# Substitutions in a minibinder against yeast proteasome subunit beta type-4

The target was proteasome subunit beta type-4 from Saccharomyces cerevisiae: MDIILGIRVQDSVILASSKAVTRGISVLKDSDDKTRQLSPHTLMSFAGEAGDTVQFAEYIQANIQLYSIREDYELSPQAVSSFVRQELAKSIRSRRPYQVNVLIGGYDKKKNKPELYQIDYLGTKVELPYGAHGYSGFYTFSLLDHHYRPDMTTEEGLDLLKLCVQELEKRMPMDFKGVIVKIVDKDGIRQVDDFQAQ

The starting design was a 92-residue minibinder: MSREELLRNLSYAIETFRRYLEDPSVDLAEALLYVKDFANENKSVEAAISIAKLQDYLQVLAMEPGNEKARQLIRDTADRLQELVEEERARQ

The predicted pose of the binder on its target:
């Protein structure tokens, strides 16, 4: 069971993803990074069918990076999200669709605004202040509804994320081995070292 | 798309989510798109969050058909969307 969560706050987007890779009840890995940087200010996290997730994410990454090199131009988070949605919408009509759900966190340097997009494997895209896929949202949406404010600082957003991860640690049937937390803001993408949900 | 058509489509979607709770063979794809259309055209953050909730709660219910909490959360979300329809119709 993959965890992916996103919280858009005043000046940044915070993305958290679980570190475990599991097969049945066995944990195969405890350090997995379920994100790919698509551009300097756009990060995608992914969850879904094993083998599909990384294959899809690297396909998207290669296409966005090739575009950036050819045009010498960084696509906006909205444009990136539209490409990803289009690829998933195309995939659902194919012989073997990618069973991948994504969150896209970005900072639009022209608008000076963080943006968060949630896109499911059917190609349904929404921009929203917080998002998750699957059990992550099932356990955390009521907590997010209650505590979220659009004017939160990055630090307040990290505190809210800690509450979400604590709830997931309590509720999830499998040990997801903690989360990797990354922040996207005007300065780019960085990882939060030693994030602890205690 | 006209305001009236958006609200009619959203009402259809709400009823479709409710029917799904009684009959899991009901196809939800169009209903999800109608909520997305309403969220986008009305710039409704709450409708956008409702889509994310429905995607997640429906996924859990598909994995666990007997999960009564997932069923209640879907009902609660459908009820909130119904309130949004009524609020929008009351704006004159």
């Amino acid at each position: 069971m993959d965890i992916i969560l996103g919280i858009r706050v005043q000046d940044s987007v915070i993305l958290a993803s679980s570190k475990a890779v599991t097969r049945g009840i066995s944990v195969l890995k405890d350090s997995d990074d379920k994100t790919r940087q698509l551009s300097p200010h756009t990060l995608m996290s992914f969850a879904g069918e094993a083998g599909d997730t990384v294959q899809f994410a690297e396909y998207i990454q290669a296409n966005i990076q090739l575009y950036s090199i050819r045009e010498d131009y960084e696509l906006s988070p909205q444009a990136v999200s539209s490409f990803v949605r289009q690829e998933l919408a195309k995939s659902i009509r194919s012989r073997r669709p990618y069973q991948v759900n994504v969150l896209i966190g970005g900072y639009d340097k022209k608008k000076n605004k963080p943006e968060l997009y949630q896109i499911d494997y059917l190609g349904t895209k929404v921009e929203l202040p917080y998002g998750a896929h699957g059990y992550s949202g099932f356990y955390t949406f009521s907590l997010l509804d209650h505590h979220y404010r659009p004017d939160m600082t990055t630090e307040e957003g990290l505190d809210l994320l800690k509450l979400c991860v604590q709830e997931l640690e309590k509720r999830m049937p499998m040990d997801f081995k903690g989360v990797i937390v990354k922040i996207v803001d005007k300065d780019g993408i960085r990882q939060v070292d030693d994030f602890q949900a205690q | 798309m006209s305001r009236e058509e958006l609200l009619r489509n959203l009402s259809y979607a709400i009823e479709t989510f409710r029917r799904y709770l009684e009959d899991p063979s009901v196809d939800l794809a169009e209903a999800l798109l109608y909520v997305k259309d309403f969220a986008n055209e009305n710039k409704s953050v709450e409708a956008a969050i409702s889509i994310a909730k429905l995607q997640d709660y429906l996924q859990v219910l598909a994995m666990e058909p007997g999960n009564e909490k997932a069923r209640q959360l879907i009902r609660d979300t459908a009820d909130r969307l119904q309130e949004l329809v009524e609020e929008e119709r009351a704006r004159q």

All structures and binding changes described here were predicted by a computational model, not observed in an experiment.

## The site

One side of the target site was made of strands and loops, with polar Gln118, Asp120, Thr124 and His133 alongside nonpolar Leu122, Val126 and Pro129. The other was helical and offered the rings of Tyr135, Phe138 and Phe141, along with acidic Asp145.

The binder's third helix lay across both sides. Its Val45, Ile49, Ile51 and Gln55 met the strand region, while Lys53, Tyr57 and Val60 met the aromatic rings. Glu64 in the following loop, and Lys69 and Leu73 in the fourth helix, also reached the helical side.

Each variant was made from the running best, initially the starting design, and compared with it.

## A48V

Under A48V, predicted affinity for the target fell sharply. The binder's Ala48, in the third helix, had only grazed target residues Val126, Glu127 and Leu128. With valine there, the binder could not be placed reliably. A light contact need not mean spare room, and a branched side chain may have been too bulky this close to the strand. Ala48 stayed.

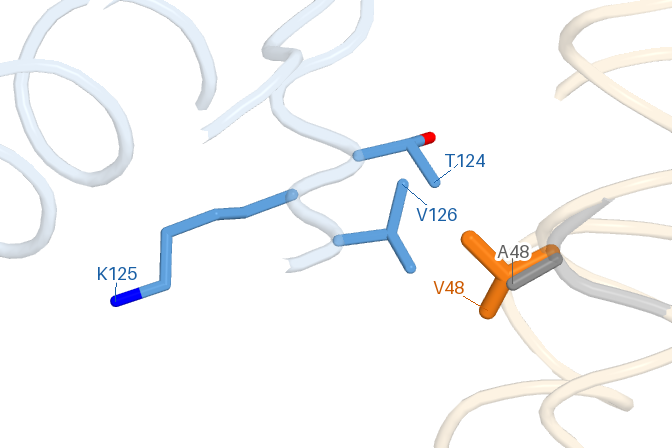
A48V near target Thr124, Lys125 and Val126, with the old binder laid onto the new pose, the old side chain gray, the new one orange and target residues blue. These views use one predicted model apiece and draw its polar contacts as dashes; the text goes by what most predictions agree on, which may be fewer bonds.

## Y57I

Y57I brought a steep decline from the running best in computed affinity. Tyr57, in the binder's third helix, had rested against target Phe138 and Phe141, and the variant had no dependable binding geometry. Isoleucine is hydrophobic, but it is shorter and branches near the backbone, so it probably could not replace a flat ring against these phenylalanines. The tyrosine was kept.

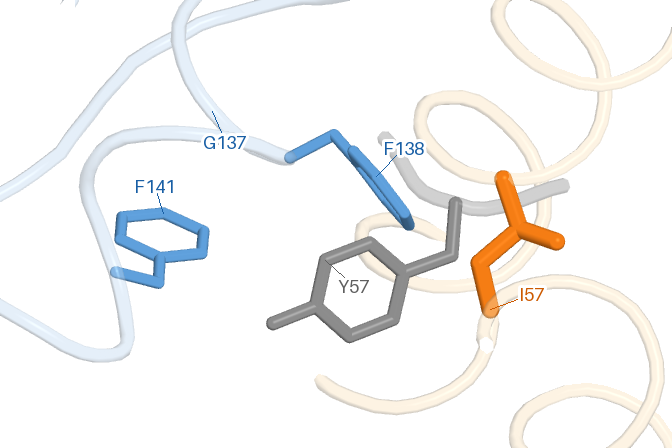
Y57I beside target Gly137, Phe138 and Phe141.

## I49V+K53L

The effect of I49V+K53L was a large reduction in modelled binding. In the binder's third helix, Ile49 had touched target Pro129 and Tyr130, while Lys53 had lain against Phe141 and formed a salt bridge with Asp145. No convincing complex emerged for the variant. Valine has less reach and leucine has no charge, so either change could have been responsible. Neither was kept.

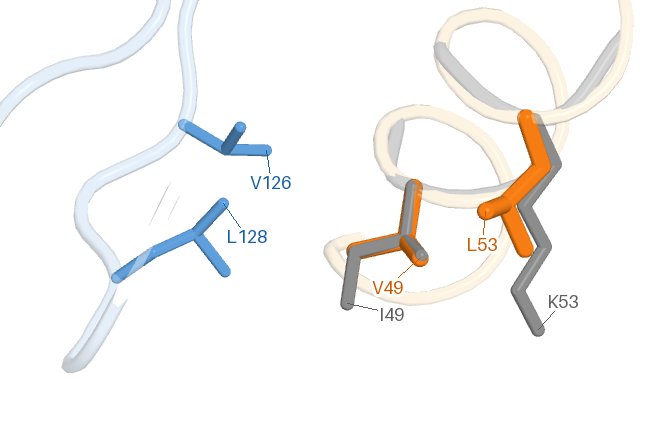
I49V+K53L with target Val126 and Leu128, the old binder laid onto the new pose.

## D56A

With D56A, predicted affinity rose far above that of the running best. Asp56, in the binder's third helix, had sat against target His133, Gly134, Gly137 and Phe141, with a hydrogen bond to the Gly134 backbone. Alanine gave up that bond but kept the packing. Nearby, binder Gln59 gained a hydrogen bond to target His133, and binder Val60 settled against Gly134.

Burying a carboxylate strips it of water, a cost that the hydrogen bond may not have repaid. A methyl group probably suited this close fit against glycines better. The D56A variant became the running best.

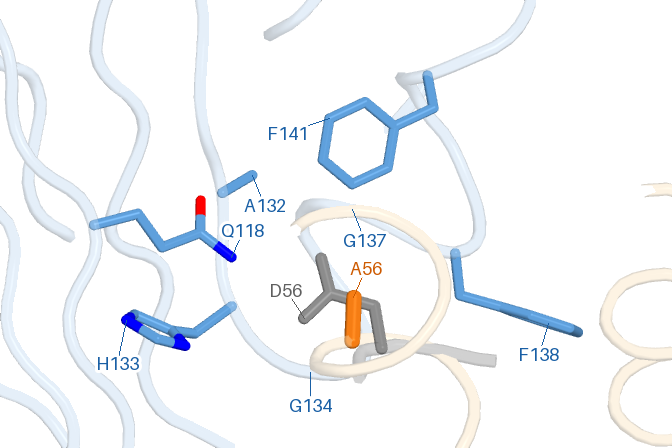
D56A among target residues including His133, Gly134, Gly137 and Phe141.

## K53I+N67I

Under K53I+N67I, expected affinity dropped a long way. Binder Lys53 had engaged target Phe141 and Asp145, whereas Asn67, in the binder's loop, had only brushed Phe138. The variant's placement was too uncertain to assign new contacts. As in I49V+K53L, losing the salt bridge was a plausible cause, but neither variant changed Lys53 alone. The pair was discarded.

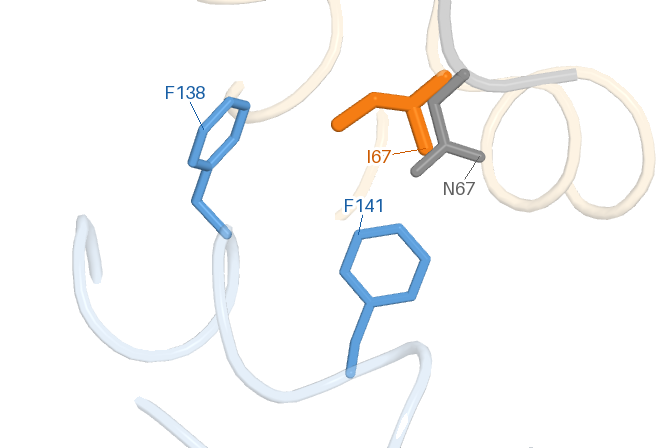
N67I near target Phe138 and Phe141, with the old binder laid onto the new pose.

## K69E

For K69E, the prediction was a probable decline in affinity from the running best. Glutamate preserved this fourth-helix position's contact with target Phe138 and added a salt bridge to target Arg171. Elsewhere, however, binder Gln55 lost its hydrogen bond to Asp120, and binder Ala56 and Tyr57 lost contact with His133 and Phe141, respectively. Those central losses may have outweighed a charge pair at the edge. Lys69 remained.

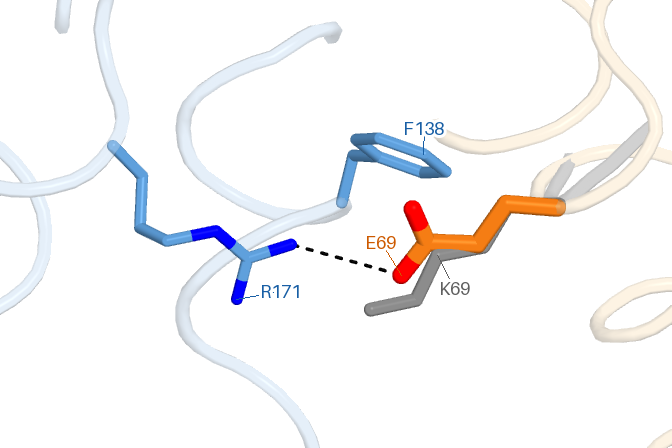
K69E with target Phe138 and Arg171.

## A48V on the D56A background

The effect of A48V, now in a binder carrying D56A, was greatly reduced predicted binding. Alanine's glancing contact with target Val126, Glu127 and Leu128 again gave way to a complex that could not be modelled with confidence. Seeing this on both backgrounds suggested a local problem, either valine's bulk or its weaker tendency to form a helix. It was not carried forward.

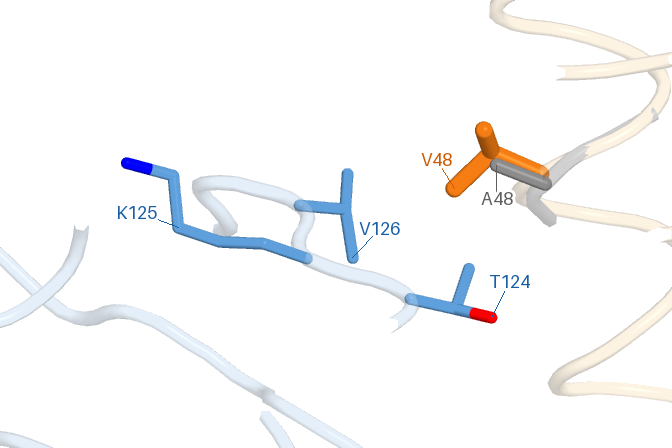
A48V beside target Thr124, Lys125 and Val126, with the old binder superimposed on the new pose.

## M63A

With M63A, computed affinity was neither clearly raised nor lowered. Met63, at the end of the binder's third helix, had leaned on target Tyr135, while alanine made no lasting contact. The methionine's contribution appeared dispensable, perhaps because other binder residues also reached that ring. The running best kept Met63.

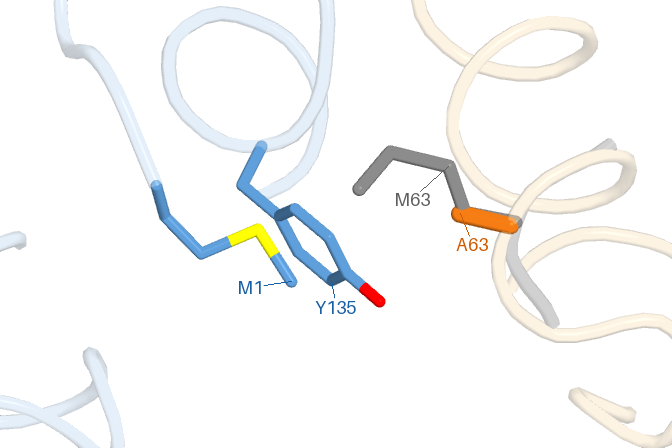
M63A with target Met1 and Tyr135.

## Q55N

Under Q55N, predicted affinity held about steady. Gln55, in the binder's third helix, had formed hydrogen bonds with target Gln118, Asp120 and the Thr124 backbone. The shorter asparagine retained only the bond to Asp120. Binder Ala52 also lost its backbone bond to Gln118, and binder Ala56 and Tyr57 lost some packing. The contacts did not explain why these losses cost so little. Gln55 was retained.

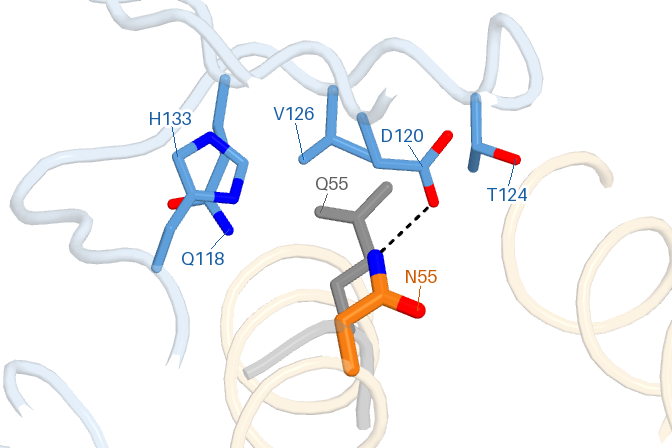
Q55N among target Gln118, Asp120, Thr124, Val126 and His133.

## Y57F

Y57F brought a decline from the running best in modelled affinity. The ring still met target Phe138 and Phe141 without its hydroxyl, but other contacts shifted. Binder Ala52 lost its backbone bond to Gln118, binder Gln55 traded its hydrogen bond with Thr124 for packing, and binder Ala56 parted from His133. The binder's Lys69 also came near the like-charged target Arg171.

Together with Y57I, this suggested that the whole tyrosine helped seat the helix, although no target hydrogen bond to its hydroxyl appeared. Tyr57 stayed.

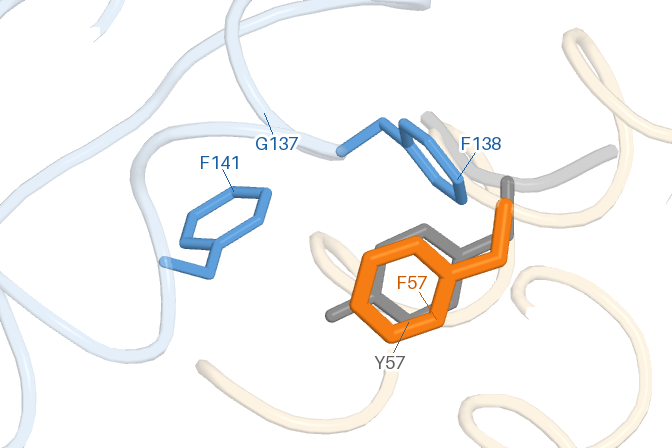
Y57F beside target Gly137, Phe138 and Phe141.

## N40L

The effect of N40L was improved predicted binding relative to the running best. Position 40 lay in the binder's second helix, and neither residue there made a persistent contact with the target, so the interface offered no explanation. Leucine favors helices more than asparagine does and may have steadied the binder's own fold. N40L joined D56A in the running best.

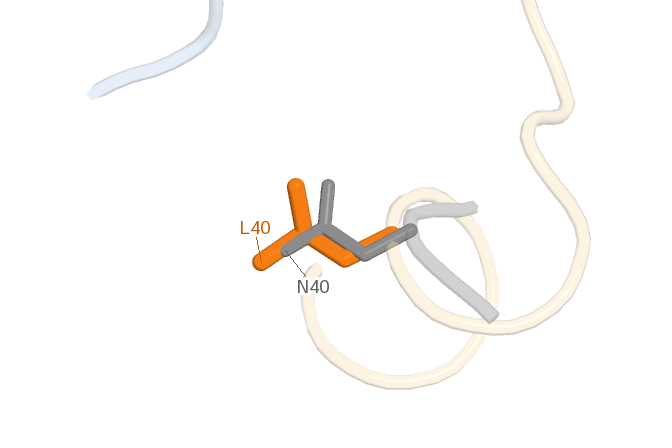
N40L, with no target residue close enough to be drawn.

## Q55R+E64K

With Q55R+E64K, expected affinity was lowered greatly. The binder's Arg55 made a salt bridge with target Asp120 in place of glutamine's hydrogen bonds to Gln118, Asp120 and Thr124. In the binder's loop, Lys64 lost the bond that glutamate had made to target Tyr135.

Binder Lys36, Ala52 and Ala56 also lost contacts, and binder Lys69 approached target Arg171. The new salt bridge apparently could not offset this disruption, though the blame could not be divided between the substitutions. Both were dropped.

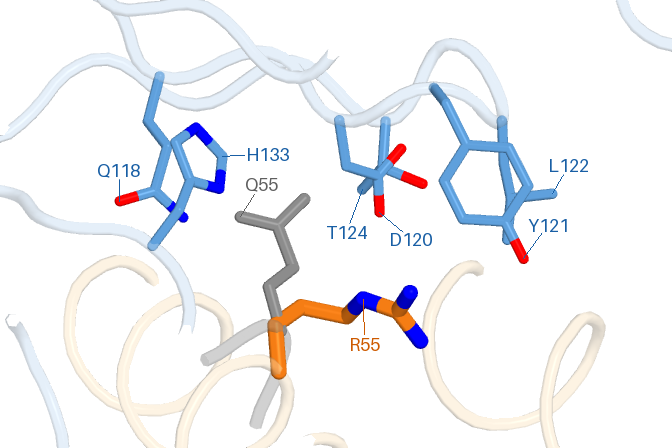
Q55R among target residues including Gln118, Asp120, Thr124 and His133.

## L32R+I51M

Under L32R+I51M, predicted affinity went up. In the binder's second helix, Leu32 had only skimmed target Asp120 and Thr124, whereas arginine lay against Leu122. In the third helix, Met51 kept isoleucine's contact with target Val126 and extended it to Thr124. Binder Lys36 exchanged a hydrogen bond to the Lys125 backbone for packing against Thr124, and binder Ala52 lost contact with Phe141.

The longer, flexible side chains probably covered the strand region more fully, but neither was tested alone. Both entered the running best, alongside N40L and D56A.

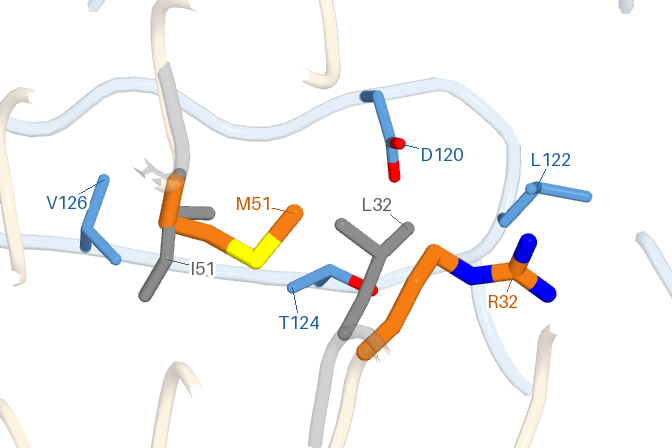
L32R+I51M with target Asp120, Leu122, Thr124 and Val126.

## Q55H

For Q55H, computed affinity showed a large decline from the running best. Histidine packed against and hydrogen-bonded to target Asp120 and His133, but gave up glutamine's bonds to Gln118 and the Thr124 backbone. Although binder Ala52 regained Phe141, binder Arg32 left Leu122, and binder Lys36 and Met51 left Thr124. The rigid ring may have shifted the binder away from the strand region, where the smaller amide of asparagine had earlier been tolerated. Gln55 stayed.

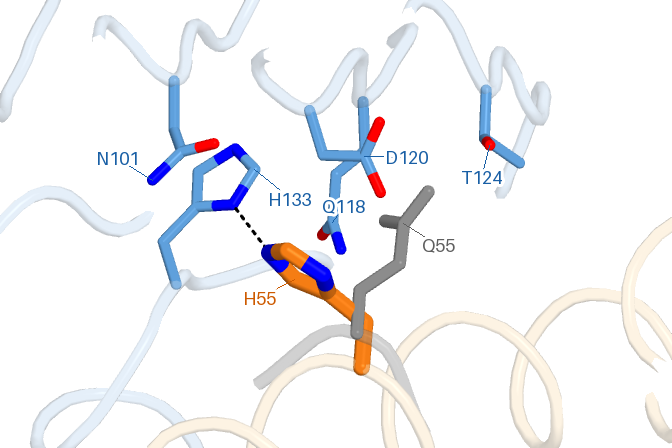
Q55H among target Asn101, Gln118, Asp120, Thr124 and His133.

## K69L

K69L left modelled binding comparable to that of the running best. Leucine lay against target Phe138, as lysine had. This fourth-helix position therefore seemed not to need a positive charge, with a hydrocarbon side chain serving about as well. The substitution was not carried forward.

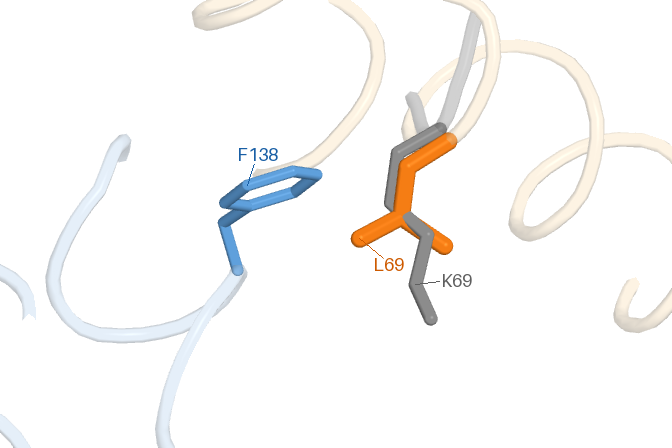
K69L beside target Phe138.

## R18E+L33Q

With R18E+L33Q, predicted affinity was essentially unchanged. Binder positions 18 and 33, in the first and second helices, had no sustained target contact before or after. Binder Lys36 lost its packing against target Thr124, at no evident net cost. Lying outside the interface probably made the charge reversal and added polarity easy to absorb. The running best stayed as it was.

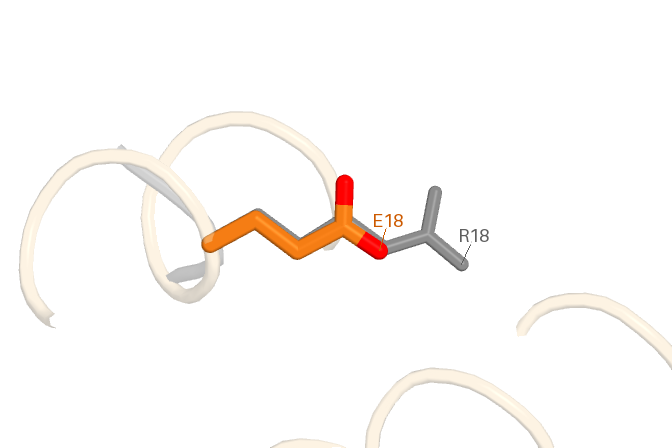
R18E, with no target residue near enough to be shown.

## R32Y+K69V

Under R32Y+K69V, expected affinity went down. The binder's Tyr32 touched target Thr124 instead of Leu122, while Val69 still met target Phe138. Binder Lys36 lost contact with Thr124, and binder Ala70 with Phe138. Tyrosine may have displaced a neighbor, or valine may have suited the fourth helix less well than lysine or leucine, but the pair could not separate these possibilities. Neither was kept.

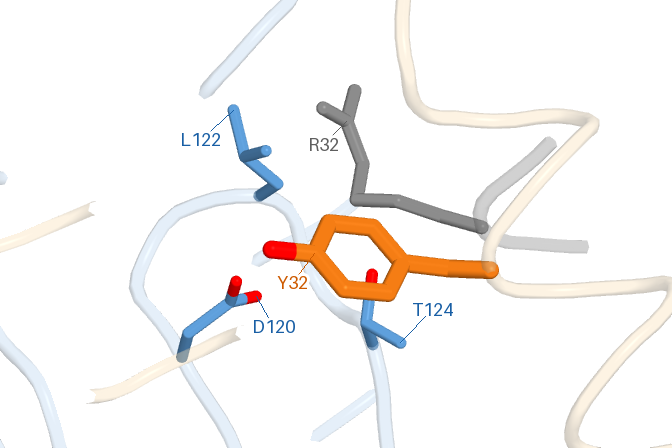
R32Y with target Asp120, Leu122 and Thr124.

## The final design

The best design overall carried L32R+N40L+I51M+D56A. It was predicted to bind far better than the starting design, and its interface was modelled with confidence.

Its sequence was: MSREELLRNLSYAIETFRRYLEDPSVDLAEARLYVKDFALENKSVEAAISMAKLQAYLQVLAMEPGNEKARQLIRDTADRLQELVEEERARQ

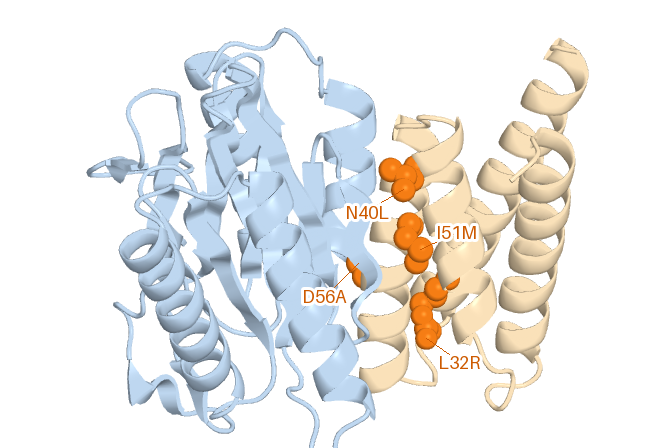
The whole final complex, with the target pale blue, the binder pale orange and the side chains that differ from the start as orange spheres.

## What this target wants from a binder

The predictions favored a helix lying close across the site, with small residues at binder positions 48 and 56. Alanine in place of aspartate at 56, facing target His133 and Gly134, gave the largest gain, while valine at 48 was strongly disfavored.

On the aromatic side, they favored tyrosine at binder position 57 over phenylalanine and especially isoleucine, with binder Val60 and Leu73 also covering target Phe138. Binder Ile49, Lys53 and Glu64 looked worth preserving for their packing, salt bridge and hydrogen bond, respectively, though each was changed only in a pair. There was more freedom at binder position 63, which accepted alanine, and at 69, which accepted leucine.

On the strand side, the predictions favored a neutral amide at binder position 55, near target Gln118 and Asp120, and the combination of binder Arg32 and Met51 over target Leu122, Thr124 and Val126. Leucine at binder position 40 helped without a steady target contact.

They argued against histidine at 55, and against judging a substitution by a new salt bridge alone. Where one appeared at the expense of contacts along the binder's third helix, predicted binding did not improve.